# Shaping a minibinder against a fish S100 protein

Near the end of our target's last helix sits a phenylalanine, its ring within reach of two of the binder's helices. The target is Protein S100 from teleost fish, and the binder is a helical miniprotein of 93 residues.

Here is the target: VTIIMSDMQKAIALVIETFRKYSGREGDPTTLTKAELKELLQNELGELVGKAPDKAAVDRIFSDLDSNQDNLVDFAEFGRMFICLTTMCHEFFNTKK

And here is the starting design: SKKALKDAFKDVYKVIDKYEKSTSDPEVKKDLKKAKKALKKAEKKVMKGGASGLVKSLVDIMRLLKKAMGDSEDYDEAAKDLILIALLVFLPN

The two are predicted to dock like this:
């Protein structure tokens, strides 16, 4: 019997898988370093944050990540950021219909 | 950092002010004035370290800017700056 995942279940799995893809690179797979978070943002959300790659806003994001290298990011912290970004993008996508 | 946040807010004000100078429509000017007032309130809260209700405030501002600016390049720029503000506030420390 094939288990059919809903689109929502697939989305949850993809978010978890994406976090693990970057957190599994160094040591503890349950947290991201700031360097791993930076790589995640660049590779997975680059179009959101990098539409104008020379834009000062993009430089500010990466500067903030570089300046706070000591703190580890657990999945709950990542999830909070993700939901805030998703809410903003949802509103922006509404305006483009 | 607080510098980056100030710069991101400044970028939104800059787009609003530029668009406001380019229109004579009183309803557009009214909506832009509402947006600036809401943006100033959000900035004040963020600079004090507050984040409560910020996403709702930024969404409300985006809606006002869409109403005023339509589907324009200026609206797209301002909306992306609002998304950046949200990212900067909620970026894990």
């Amino acid at each position: 019997v094939t288990i059919i995942m809903s689109d929502m279940q697939k989305a949850i799995a993809l978010v978890i898988e994406t976090f693990r893809k970057y957190s599994g690179r160094e040591g503890d797979p349950t947290t991201l370093t700031k360097a791993e978070l930076k790589e995640l943002l660049q590779n997975e959300l680059g179009e959101l944050v990098g539409k104008a790659p020379d834009k000062a806003a993009v430089d500010r994001i990466f500067s903030d990540l570089d300046s706070n290298q000591d703190n580890l990011v657990d999945f709950a912290e990542f999830g909070r950021m993700f939901i805030c970004l998703t809410t903003m993008c949802h509103e922006f996508f509404n305006t483009k219909k | 950092s607080k510098k980056a946040l100030k710069d991101a807010f400044k970028d939104v004000y800059k787009v609003i002010d530029k668009y406001e100078k380019s229109t004579s429509d009183p309803e557009v000017k009214k909506d832009l004035k509402k947006a600036k007032k809401a943006l100033k309130k959000a900035e004040k809260k963020v600079m004090k370290g507050g984040a409560s209700g910020l996403v709702k405030s930024l969404v409300d501002i985006m809606r006002l800017l869409k109403k005023a600016m339509g589907d324009s390049e200026d609206y797209d720029e301002a909306a992306k700056d609002l998304i950046l503000i949200a990212l900067l506030v909620f970026l894990p420390n």

That phenylalanine is the target's Phe92. Our structures are models, so every effect on binding is a prediction and none is a measurement. Each variant is built on, and compared with, the best design so far, which we call the working design. Replacements always refer to binder residues.

## Ile83→Leu

We begin in binder helix 4, where Ile83 rests against the target's Met88 and Phe92. With leucine there, the variant underperforms badly in silico and cannot be placed reliably on the target. The two side chains are equally large and greasy, so the position of the branch probably matters. Isoleucine stays.

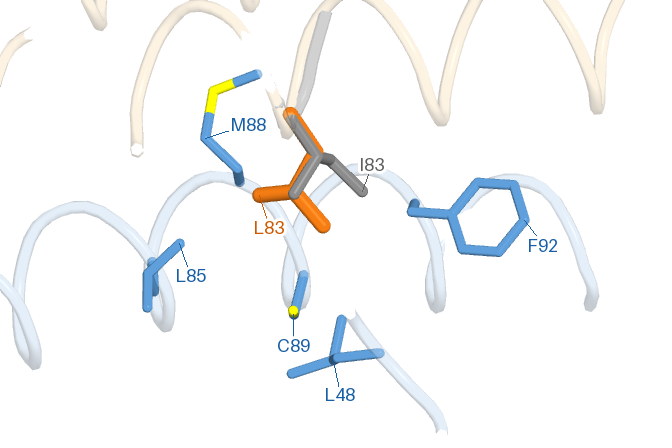
Ile83→Leu, overlaid on the earlier pose near target Met88 and Phe92, with the old side chain gray, the new one orange and target residues blue. Throughout, dashed lines are the polar contacts of just the one model drawn; only those that persist from model to model count as bonds in the text.

## Asn93→Tyr

The binder's terminal Asn93 forms backbone hydrogen bonds with target Lys34 and Asn71. Tyrosine is predicted to bind worse, and its pose is uncertain. Those bonds need no particular side chain, so perhaps the ring is simply awkward to accommodate. We keep asparagine.

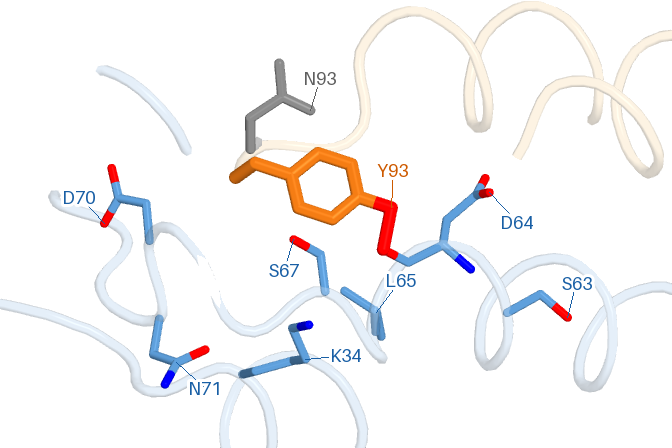
Asn93→Tyr beside target Lys34 and Asn71.

## Lys80→Trp

Lys80, in helix 4, only grazes target Lys51. The predicted effect of tryptophan is negative, and no trustworthy pose emerges. A broad, rigid ring may fit this spot poorly, and we leave it behind.

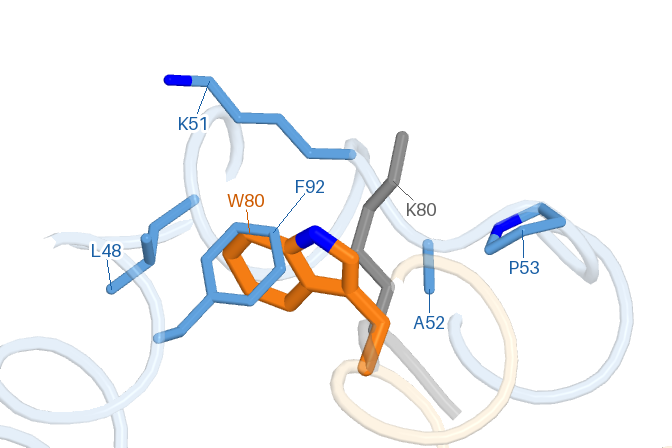
Lys80→Trp near target Leu48, Lys51 and Phe92.

## Ser1→Asn/Lys66→Leu/Tyr75→Gln/Ala86→Val

Ser1 makes a backbone hydrogen bond with target Asp64. Lys66 and Tyr75 both touch and hydrogen-bond to target Thr95, Tyr75 also meets Phe92, and Ala86 lies against Met88. The combination is predicted to be very harmful, leaving no dependable pose. Losing the bonds to Thr95 could contribute, but we cannot single out a replacement, and none is kept.

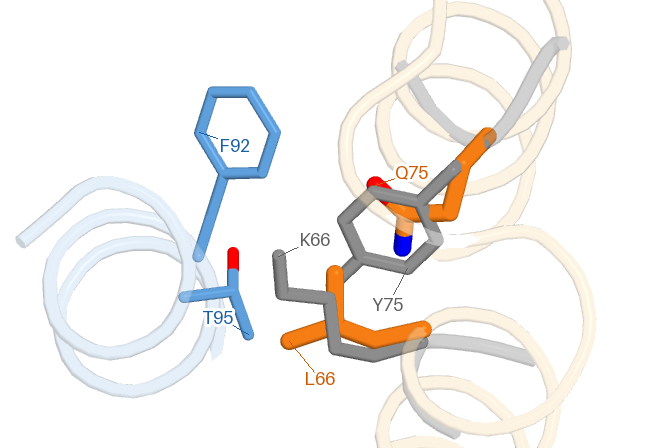
Lys66→Leu/Tyr75→Gln, overlaid on the earlier pose beside target Phe92 and Thr95.

## Leu58→Ala

From helix 3, Leu58 leans on target Met88. The alanine variant underperforms in silico, with its placement unresolved. A methyl group presumably cannot reach far enough to cover the methionine, so leucine remains.

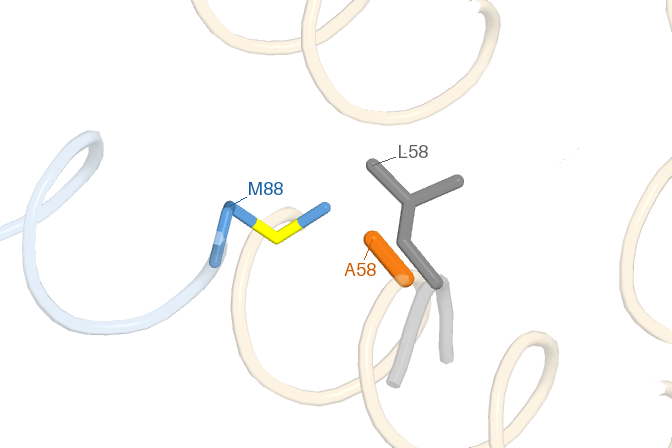
Leu58→Ala opposite target Met88.

## Lys80→Arg

Back to Lys80 and its glancing contact with target Lys51. Arginine is predicted to bind better and enters the working design. It only brushes target Glu47 and Phe92, which explains little. Unlike tryptophan, it stays flexible and positive, and its broad charged tip may suit the neighborhood of the glutamate.

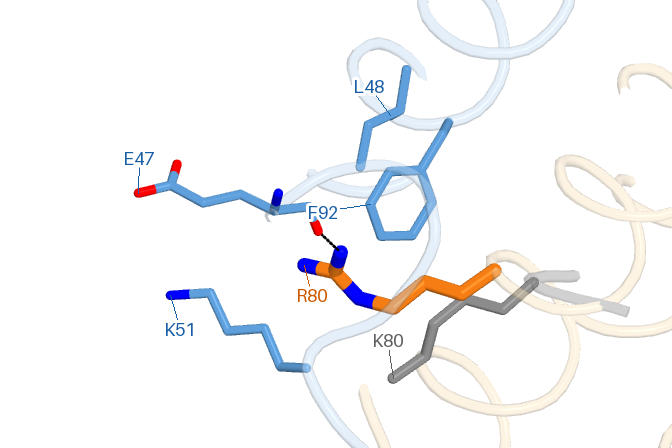
Lys80→Arg among target Glu47, Leu48, Lys51 and Phe92.

## Lys66→Arg/Glu77→Ile/Asp81→Arg/Leu87→Ile

Lys66 bonds to the backbone of target Thr95. In helix 4, Glu77 and Asp81 each form a salt bridge with target Lys55, while Leu87 touches Val49, Met81 and Leu85. This variant outperforms the working design by a wide margin in silico, and we carry all four replacements forward.

Arg66 now bonds to the backbone of target Glu91 and Phe92. Ile77 lies against target Asp54, Arg81 forms a salt bridge with that aspartate, and Ile87 meets Leu41 and Leu85. Elsewhere, binder Lys3 pairs with target Asp64, and binder Ala4 loses touch with Arg60. The interface seems to have resettled, with helix 4 trading a basic partner for an acidic one, but the credit belongs to the set.

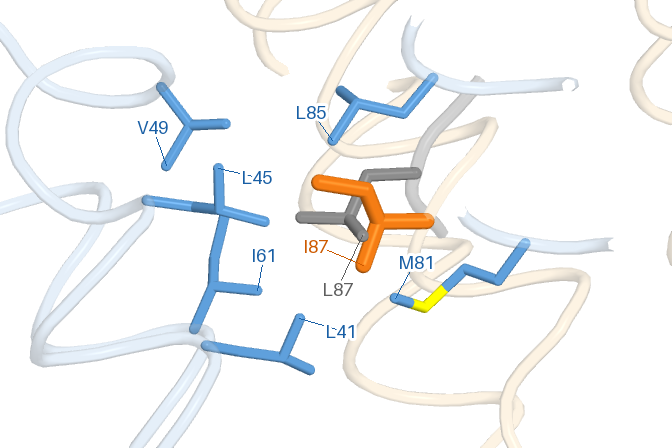
Leu87→Ile among target Leu41, Val49, Met81 and Leu85.

## Leu91→Phe

In the binder's tail, Leu91 contacts target Leu37, Leu41 and Leu65. Phenylalanine is predicted to be helpful, and we adopt it. The ring keeps Leu37 and Leu65, gives up Leu41, and reaches Lys34 and Lys38. Lysine has a long hydrocarbon stem, so the larger ring plausibly covers more nonpolar surface.

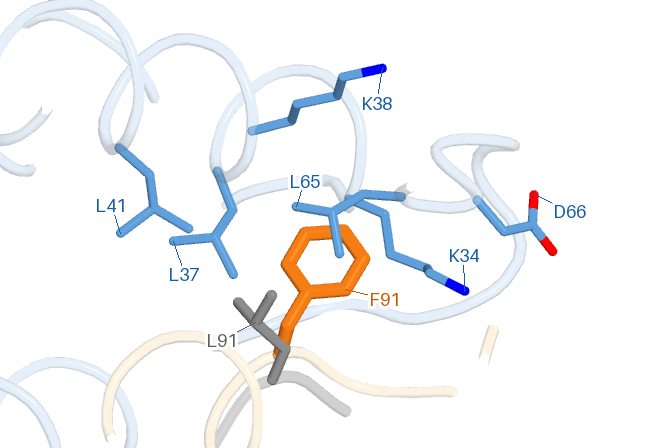
Leu91→Phe among target Lys34, Leu37, Lys38 and Leu65.

## Phe90→Asn

Next door, binder Phe90 lies on target Met81. Asparagine is predicted to be harmless, though it brings no gain and is not retained. It touches target Arg80 and Met81, with some reshuffling of nearby contacts. An aromatic ring appears dispensable here.

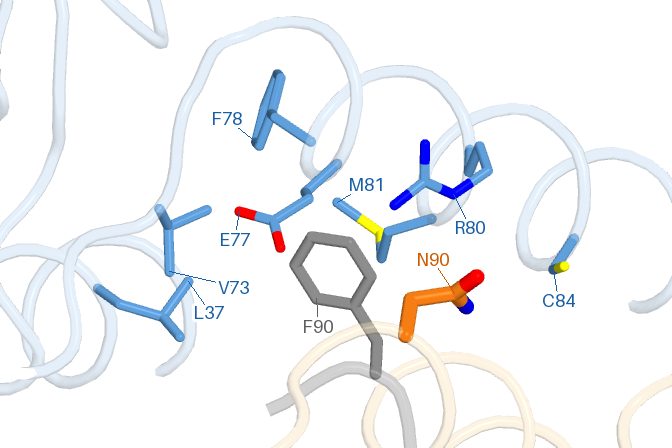
Phe90→Asn beside target Arg80 and Met81.

## Arg81→Ser

Binder Arg81 holds the salt bridge to target Asp54. With serine, the design is predicted to bind much worse, and the model cannot settle on a pose. Serine has neither the charge nor the reach, which suggests that the bridge matters. Arginine stays.

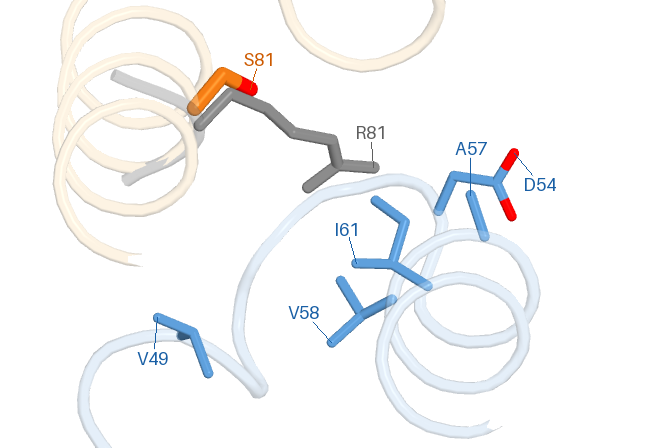
Arg81→Ser near target Asp54, Ala57 and Val58.

## Lys3→Ile/Val59→Ala/Arg66→Glu/Leu84→Met

Lys3 pairs with target Asp64, and Val59 touches Glu91. Arg66, in the current model, bonds to the backbone of Glu91 and Asn94, while Leu84 nestles among Val49, Ile61 and Phe62. The predicted effect is strongly negative, with no credible pose, and we discard the set. Isoleucine cannot form a salt bridge, and glutamate cannot donate arginine's hydrogen bonds, but the blame cannot be apportioned.

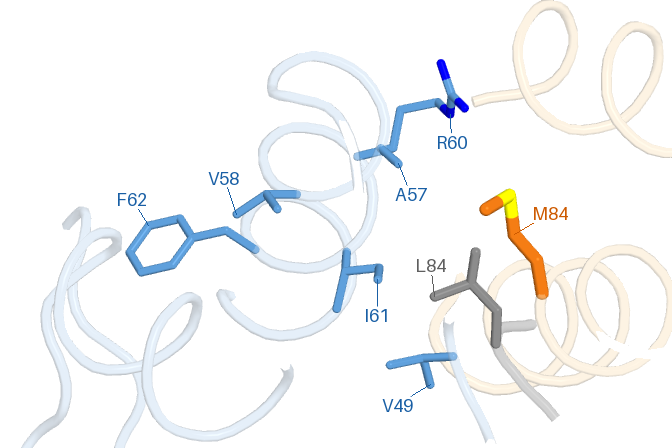
Leu84→Met among target Val49, Ile61 and Phe62.

## Asp7→Glu

In helix 1, Asp7 touches target Ile61 and sits close to the like-charged Asp64. Glutamate performs about the same in silico. It keeps both the contact and the likely repulsion, while binder Ser1 gains a bond to the backbone of Asp64. Length apparently matters little, and aspartate remains.

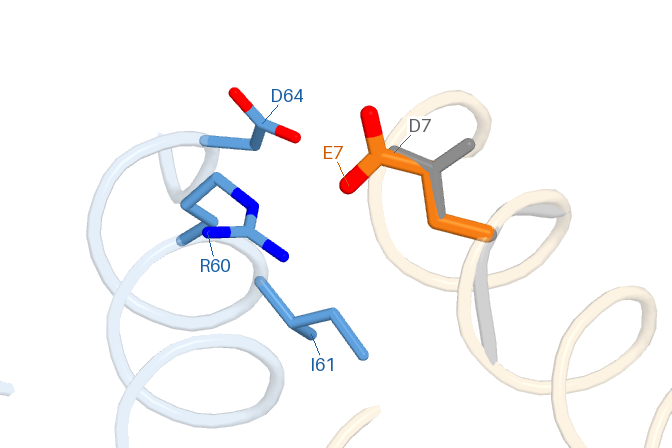
Asp7→Glu near target Ile61 and Asp64.

## Arg63→Lys

Arg63, in helix 3, lies along target Glu91 and forms a salt bridge with it. The predicted effect of lysine is neutral. The contact survives without the bridge, and binder Val59 picks up target Met88. This bridge may therefore contribute little, though we keep arginine.

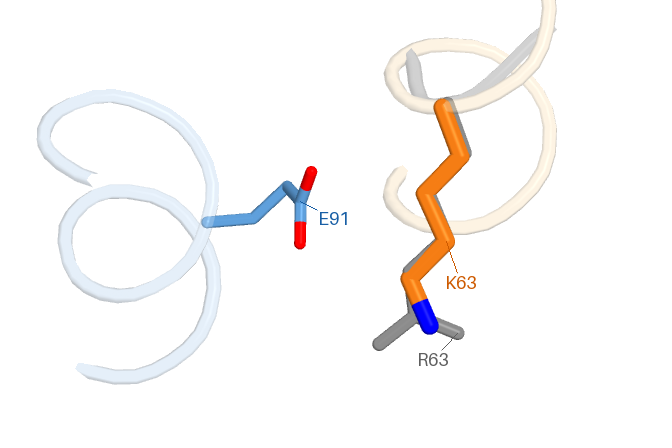
Arg63→Lys beside target Glu91.

## Met62→Arg

Its neighbor Met62 fits against target Glu91 and Phe92. Arginine underperforms severely in silico, and the binder's position becomes uncertain. Despite the nearby glutamate, forcing a charge into this packed spot is probably costly. We retain methionine.

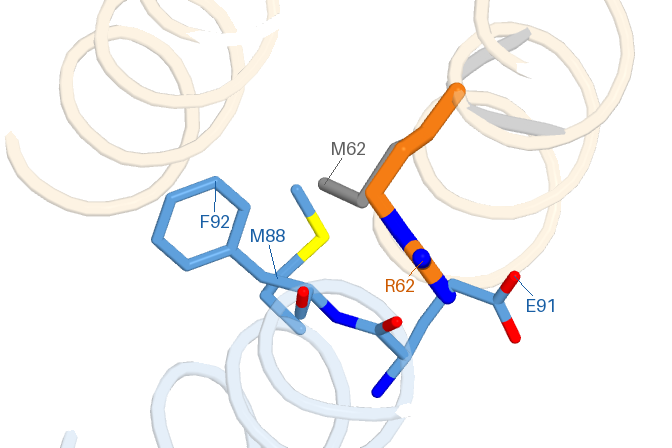
Met62→Arg, overlaid on the earlier pose near target Met88, Glu91 and Phe92.

## Arg80→Glu/Phe90→Ala/Phe91→Tyr/Pro92→Thr

By now binder Arg80 bonds to the backbone of target Leu48 and touches Val49, Phe92 and the like-charged Lys51. Phe90 rests on Met81, and Phe91 sits among Lys34, Leu37, Lys38 and Leu65. Pro92 makes a backbone hydrogen bond with Lys34 and contacts Asn71 and Val73. Together, the replacements are predicted to be very harmful, and we drop them.

Tyr91 gains hydrogen bonds to target Lys34 and Asp66, and Ala90 still meets Met81. But Glu80 loses Leu48, and Thr92 scarcely reaches Lys34. Those losses may outweigh the gains, although no single cause is isolated.

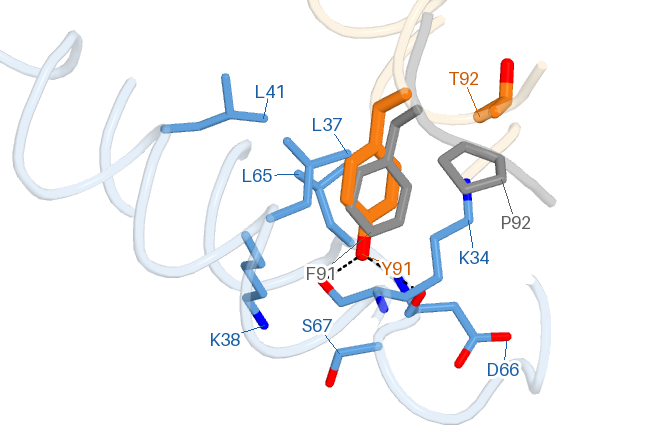
Phe91→Tyr/Pro92→Thr near target Lys34, Leu37, Leu65 and Asp66.

## Asp76→Ala

Asp76, in helix 4, makes only faint contact with target Phe92. The alanine variant is predicted to bind far worse and is set aside. Alanine actually sits more closely against the ring, so the contacts do not explain this result.

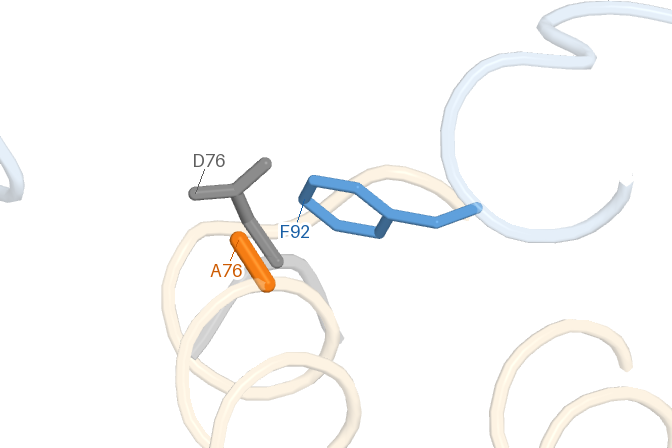
Asp76→Ala beside target Phe92.

## What this target wants

The best design overall carries Lys66→Arg/Glu77→Ile/Lys80→Arg/Asp81→Arg/Leu87→Ile/Leu91→Phe. It far outperforms the starting design in silico, with a confidently modeled interface.

Its sequence is: SKKALKDAFKDVYKVIDKYEKSTSDPEVKKDLKKAKKALKKAEKKVMKGGASGLVKSLVDIMRLLRKAMGDSEDYDIAARRLILIAILVFFPN

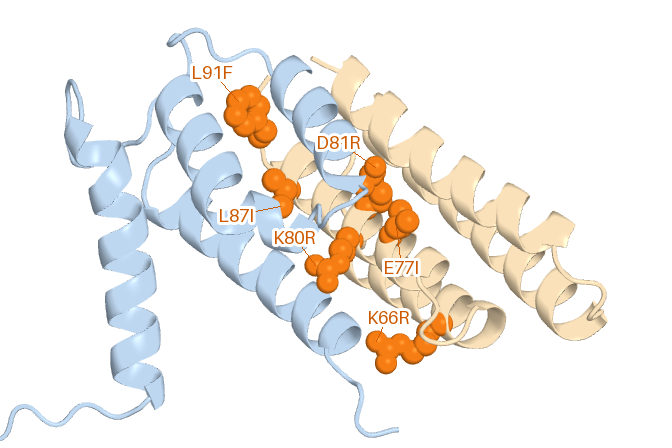
The final complex, with the target pale blue, the binder pale orange and side chains that differ from the start as orange spheres.

The predictions favor well-fitted nonpolar side chains around the target's Met88 and Phe92: leucine at binder position 58, methionine at 62 and isoleucine at 83. Binder Leu84 and Ile87 extend that surface, though neither is tested alone, and an aromatic ring at 91 suits the target's Leu37, Leu65 and nearby lysine stems.

Around this core, they favor arginine at binder position 80, and at 81 where it faces target Asp54. Arg66 and Ile77 are supported only as part of a group. Positions 7, 63 and 90 tolerate the alternatives tried.

The models advise against shrinking binder Leu58, charging position 62, moving the branch of Ile83, or placing tryptophan at 80, serine at 81 or tyrosine at 93. They also favor keeping Asp76, a reminder that a residue can matter while hardly touching the target.